# A nanobody against a DUF2958 domain-containing protein

A phenylalanine in a glycine-rich loop was the landmark of this site, on a bacterial DUF2958 domain-containing protein. The binder was a 123-residue nanobody, mutated in rounds, each starting from the best design so far, the parent sequence. All structures and changes in binding were computed, and none was checked by measurement.

Target sequence: MKMLLDEQRAQLVRNHENNYEYEDYTPVVKLFVCVGGNATWLLTELDPDSNIAFGLCDLGLGFPEVGSVDLTELEEAMGWRLERDRHWTATQTLSEYASAARAARMIVA

Starting nanobody: AVQLQASGGGFVQPGGSLRLSCAASGFTDIITAMGWFRQAPGKEREFVSAINWRDDSTYYADSVKGRFTISRDNSKNTVYLQMNSLRAEDTATYYCAATVQLEDRRIYLLLYWGQGTQVTVSS

Numbering is sequential along each chain and follows no antibody scheme.

At the start, the binder's Phe37, Phe47, Ala50 and Thr99 gathered around target Leu61, while its Ala33 and Asn52 met the phenylalanine, target Phe63. The binder's third variable loop, CDR3, lay along the target strand carrying Ser68.

## The Leu61 loop and the neighbouring strand

In round 1, our model suggested that Gly35Leu hindered recognition of the target. This CDR1 glycine had no steady target contact, yet with leucine the complex could not be placed confidently. Lost contacts did not explain this, though the added bulk may have crowded nearby binder residues.

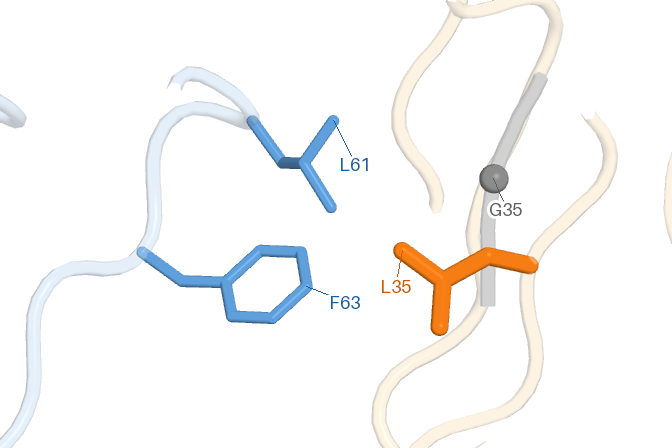
Gly35Leu near target Leu61 and Phe63, with the old side chain gray, the new one orange and target residues blue. These views use one predicted model apiece and draw its polar contacts as dashes; some don't hold up in repeat predictions, and the text doesn't count them.

In round 2, Leu109Thr seemed to diminish predicted affinity. The CDR3 leucine had rested against target Glu65 and formed a backbone hydrogen bond with target Ser68. Threonine gave no reliable binding mode, suggesting that a larger, nonpolar side chain helped hold this backbone in place.

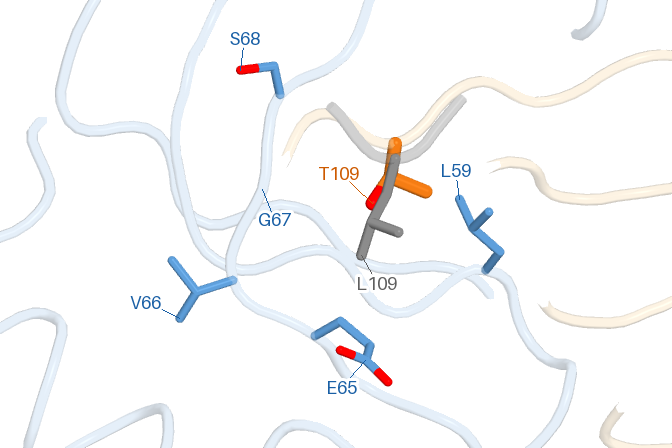
Leu109Thr beside target Leu59 and Glu65 through Ser68.

With Tyr59Trp, in round 3, predicted binding stayed about level. The CDR2 tyrosine had touched target Gly62, whereas the larger tryptophan reached target Phe63 and Arg105. The exchange was apparently even, and tyrosine was retained.

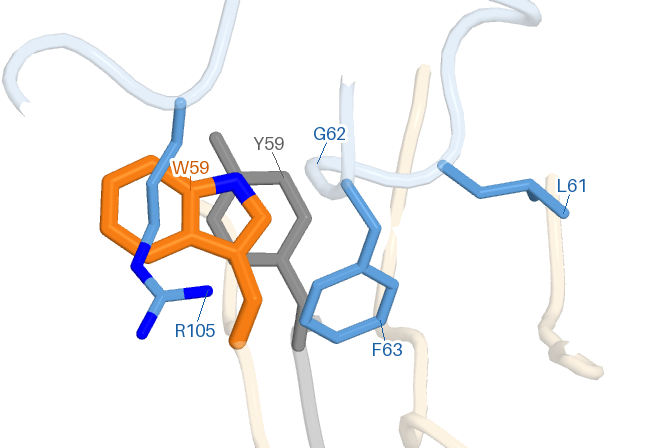
Tyr59Trp with target Leu61, Gly62, Phe63 and Arg105.

In round 4, the Ala50Ile variant was compared with the parent sequence, and its computed binding was judged worse. This CDR2 alanine had sat against target Leu61, and isoleucine left the docking uncertain. There was probably little room for more than a methyl group. The starting design remained the parent sequence.

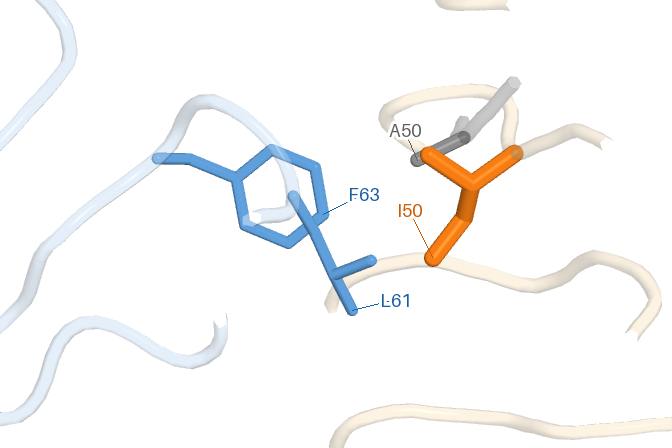
Ala50Ile beside target Leu61 and Phe63.

## CDR3 along Ser68 and CDR2 beside Phe63

For predicted binding, Ile107Gly in round 5 was highly beneficial. Isoleucine had only grazed target Gly67 and Ser68, but glycine formed a backbone-to-backbone hydrogen bond with Ser68. Further hydrogen bonds joined binder Glu44 to the backbone of target Gly36, binder Gln101 to the backbone of target Val66, and the backbone of binder Arg105 to target Ser68. Being small and flexible, glycine probably let CDR3 settle against the strand. The mutation was carried forward.

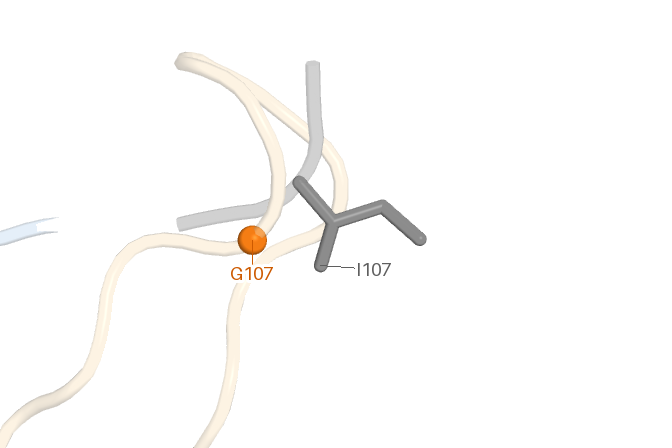
Ile107Gly, with no target residue close enough to be drawn.

In round 6, the modelled effect of Ala50Glu/Asn52Met on binding was severely detrimental. Binder Ala50 had contacted target Leu61 and Phe63, and binder Asn52 had touched the same phenylalanine. No dependable complex emerged. Burying a charge against these hydrophobic residues was a plausible cause, but the mutations were not separated.

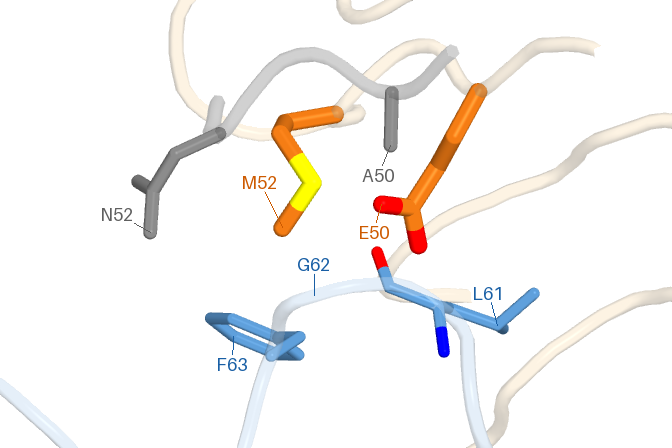
Ala50Glu/Asn52Met near target Leu61, Gly62 and Phe63.

In round 7, our model suggested that Tyr108Leu enhanced recognition of the target. Tyrosine had lain across target Ser68, Val69 and Asp70 and hydrogen-bonded to target Glu73. Leucine lost that bond, still touched Val69 and Asp70, and gained a hydrogen bond from its backbone to Ser68. Fitting the strand may have mattered more than reaching the helix at Glu73. Leu108 joined Gly107 in the parent sequence.

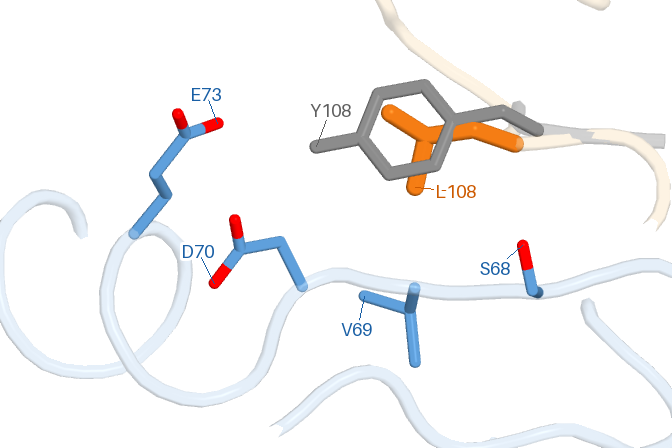
Tyr108Leu with target Ser68, Val69, Asp70 and Glu73.

In round 8, Gln101Asn seemed to diminish predicted affinity sharply. Glutamine had hydrogen-bonded to the backbone of target Val66, whereas asparagine merely brushed target Glu65. Binder Leu108 also traded its hydrogen bond to target Ser68 for simple packing. One methylene shorter, the amide apparently could not reach its partner.

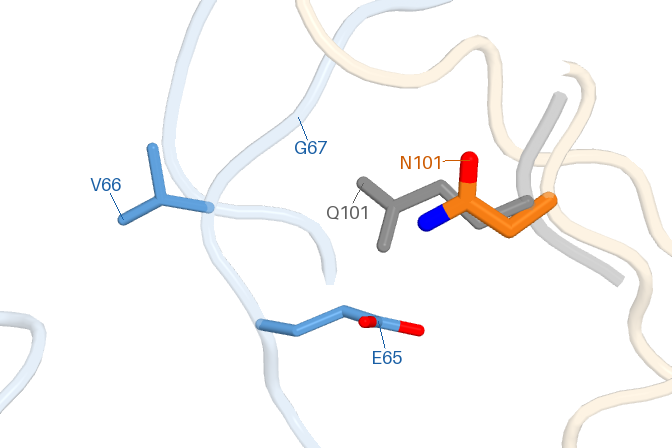
Gln101Asn beside target Glu65, Val66 and Gly67.

With Asn52His/Leu108Tyr, in round 9, predicted binding went down steeply. Binder Asn52 had met target Phe63, and binder Leu108 had lined target Ser68 through Asp70, but the variant could not be docked with confidence. Tyrosine undid the gain of round 7. Since it had previously allowed a defined complex, histidine probably added to the damage.

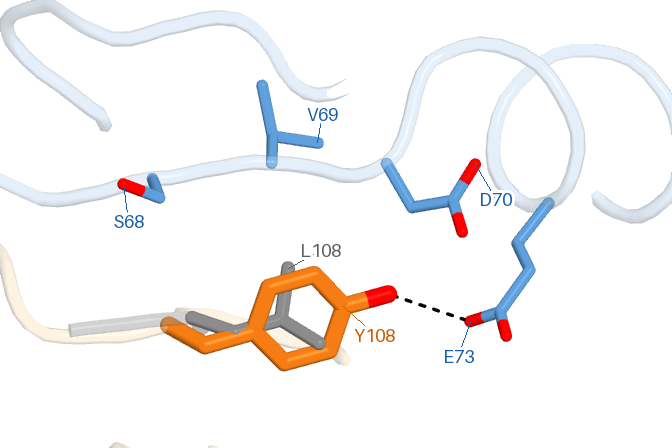
Leu108Tyr with target Ser68, Val69, Asp70 and Glu73.

In round 10, Thr99Ile/Gly107Ala was set against the parent sequence, and its computed binding was judged far worse. Binder Thr99 had nestled against target Leu59 and Leu61, while binder Gly107 had paired with the backbone of target Ser68. No trustworthy arrangement remained, and this round alone could not apportion the blame.

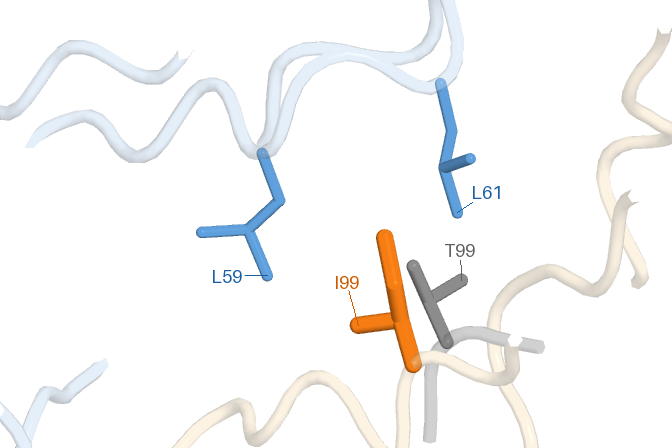
Thr99Ile beside target Leu59 and Leu61.

## The middle of CDR3 and the edge of CDR1

For predicted binding, Arg106Tyr in round 11 was very harmful. Arginine had formed a salt bridge with target Glu45 and leaned on target Phe54. Tyrosine only skimmed target Gly67 and Ser68, and binder Arg105 lost its hold on target Ile52 and Ser68. The charge pair had probably anchored this stretch of CDR3.

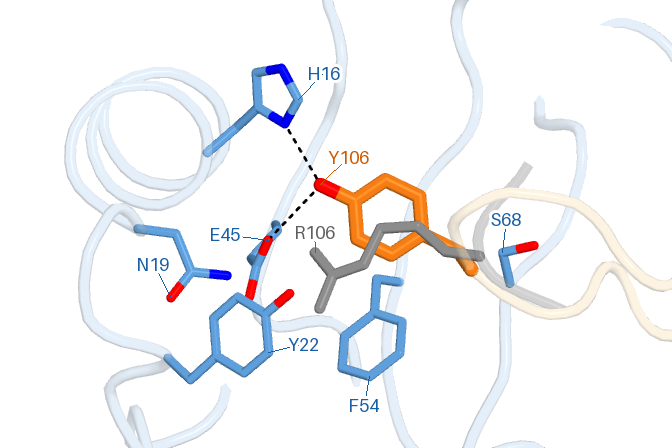
Arg106Tyr among target residues including Glu45, Phe54 and Ser68.

In round 12, the computed effect of Thr32Asn on binding was roughly neutral. Neither residue at this CDR1 position engaged the target steadily. Binder Ile or Leu side chains elsewhere were unchanged in sequence, yet binder Leu109 lost its contact with target Gly67, at no evident cost. Threonine stayed in the parent sequence.

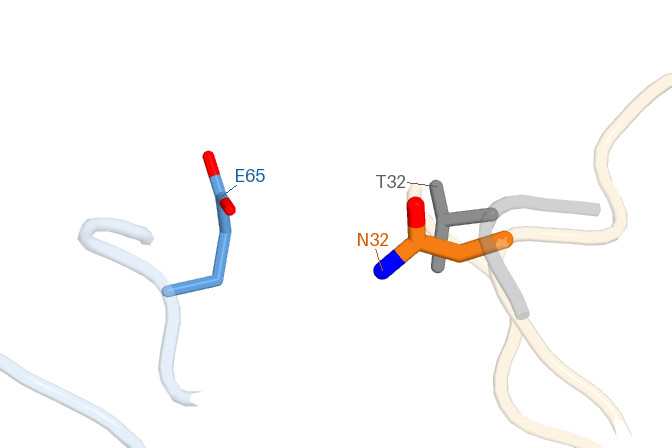
Thr32Asn near target Glu65.

In round 13, our model suggested that Gly107Ala alone greatly hindered recognition. Glycine had bonded to the backbone of target Ser68, and adding a methyl group left no convincing complex. Close approach to the strand may have required backbone angles that favor glycine. This mutation was enough to account for round 10, leaving the effect of Thr99Ile unknown.

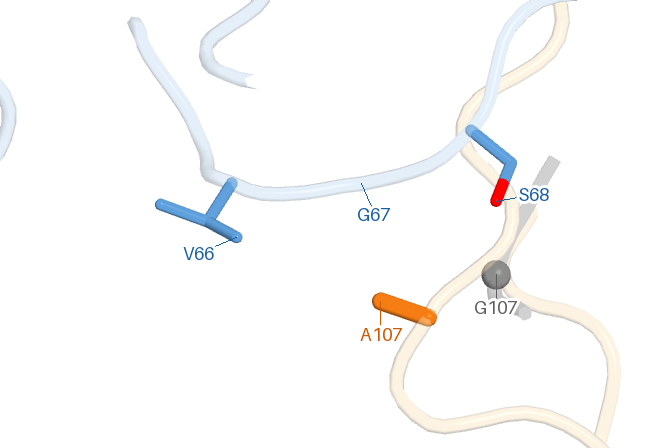
Gly107Ala beside target Val66, Gly67 and Ser68.

In round 14, Arg106Thr seemed to diminish predicted affinity greatly. Where arginine had engaged target Glu45 and Phe54, threonine left the binder's placement unresolved. Neither an aromatic ring nor a small polar group had substituted, which pointed to a need for both reach and positive charge.

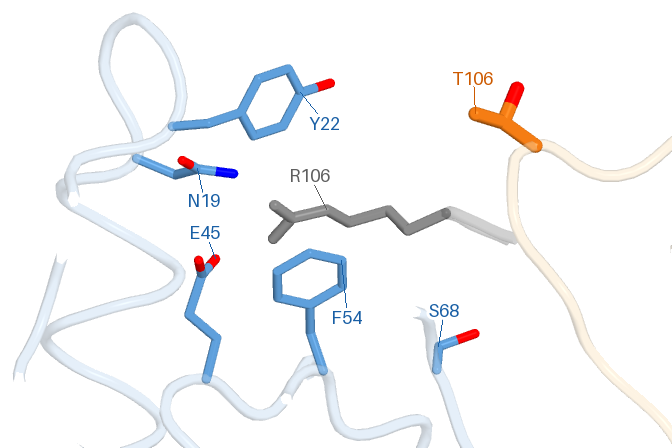
Arg106Thr laid onto the earlier design's pose, with target residues including Glu45, Phe54 and Ser68.

## CDR2 and the far side of CDR3

With Ser57Asp/Leu109Ile, in round 15, predicted binding went up. Serine had scarcely reached target Phe63 and Arg105, whereas aspartate lay against the ring and formed a salt bridge with the arginine. The backbone of binder Thr58 also gained a hydrogen bond to target Arg105. Isoleucine preserved leucine's contacts with target Cys57, Glu65, Gly67 and Ser68, while binder Leu108 lost touch with target Asp70. The new charge pair was a plausible explanation, but neither mutation was tested alone. Both were carried forward.

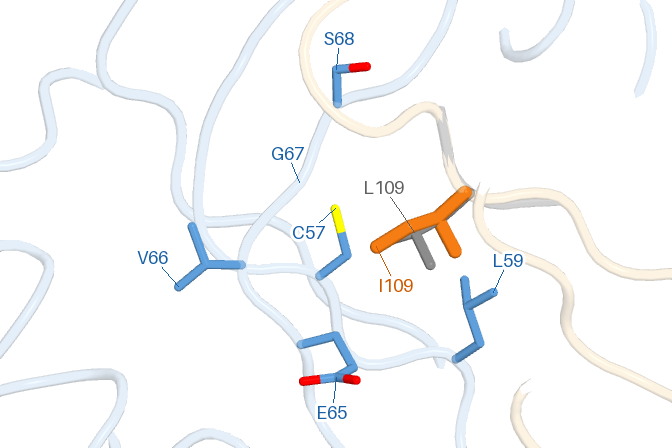
Leu109Ile with target Cys57, Leu59 and Glu65 through Ser68.

In round 16, Asn52Leu/Leu108Met was compared with the parent sequence, and its modelled binding was judged much worse. Leucine, like asparagine, touched target Phe63. Methionine spread over target Ile52, Ser68, Val69 and Asp70 but lacked the backbone hydrogen bond to Ser68, although binder Arg106 gained one. In CDR2, Arg54 lost its salt bridge to target Glu65, Asp57 its contact with target Phe63, and Thr58 its bond to target Arg105. Broader packing apparently could not offset these losses, and either mutation could have been responsible.

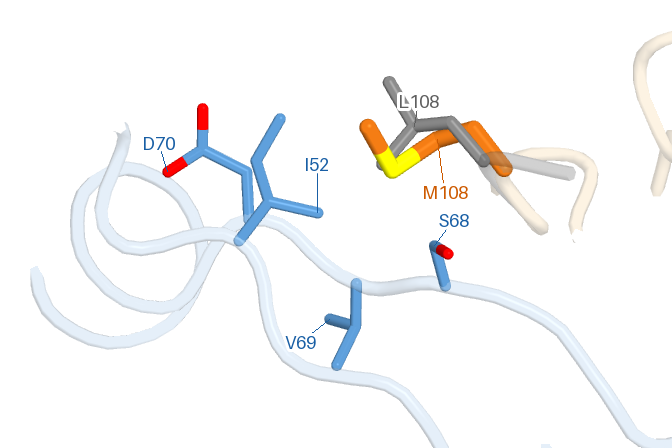
Leu108Met with target Ile52, Ser68, Val69 and Asp70.

For predicted binding, Asp57Arg/Tyr59Leu in round 17 was harmful. Aspartate had touched target Phe63 and paired with target Arg105, whereas the new arginine put a positive charge beside that residue's own. Leucine kept tyrosine's contact with target Gly62 but no longer reached target Arg105. Repulsion and lost packing may both have contributed.

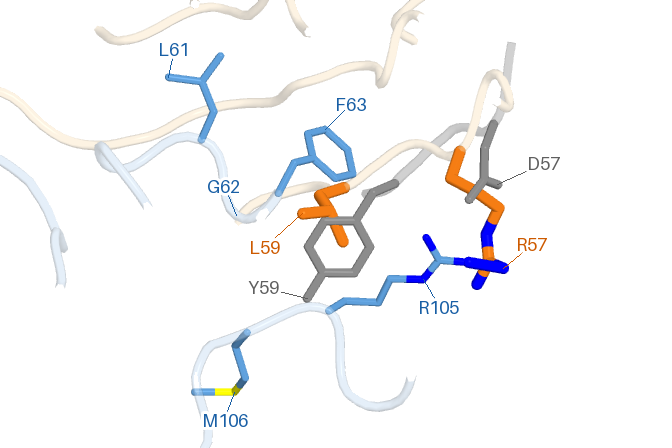
Asp57Arg/Tyr59Leu with target residues including Gly62, Phe63 and Arg105.

## The interface as a whole

The best design came from round 15 and carried Ser57Asp/Ile107Gly/Tyr108Leu/Leu109Ile. Its interface was modelled with confidence, and its predicted binding was far better than at the start.

Final nanobody: AVQLQASGGGFVQPGGSLRLSCAASGFTDIITAMGWFRQAPGKEREFVSAINWRDDDTYYADSVKGRFTISRDNSKNTVYLQMNSLRAEDTATYYCAATVQLEDRRGLILLYWGQGTQVTVSS

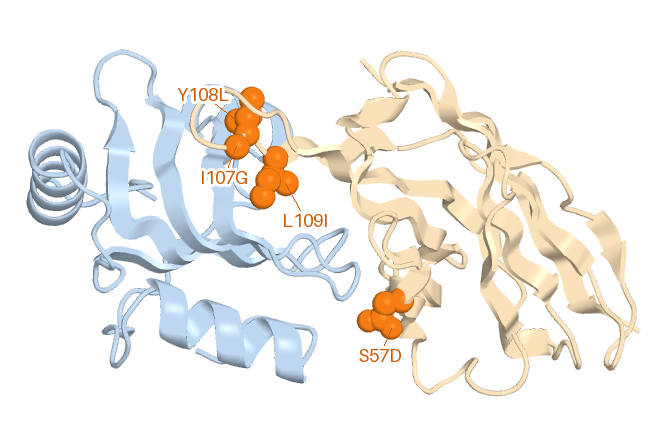
The final complex, with the target pale blue, the binder pale orange and the side chains that differ from the start as orange spheres.

The predictions favored a CDR3 whose backbone hydrogen-bonded to the target strand at Ser68, with glycine at binder position 107, leucine at 108, and isoleucine or leucine at 109. Long polar side chains supported it, with binder Gln101 reaching the backbone of target Val66 and binder Arg106 pairing with target Glu45.

Around target Leu61 and Phe63, they favored a small alanine at binder position 50, alongside the untested framework residues Phe37 and Phe47. Binder Asn52 against target Phe63 and an acidic binder residue 57 facing target Arg105 also appeared preferable, though only from paired mutations. The binder changes to avoid were bulk at 35 or 50, even a methyl group at 107, a shorter amide at 101, loss of arginine at 106, threonine at 109 and, probably, positive charge at 57.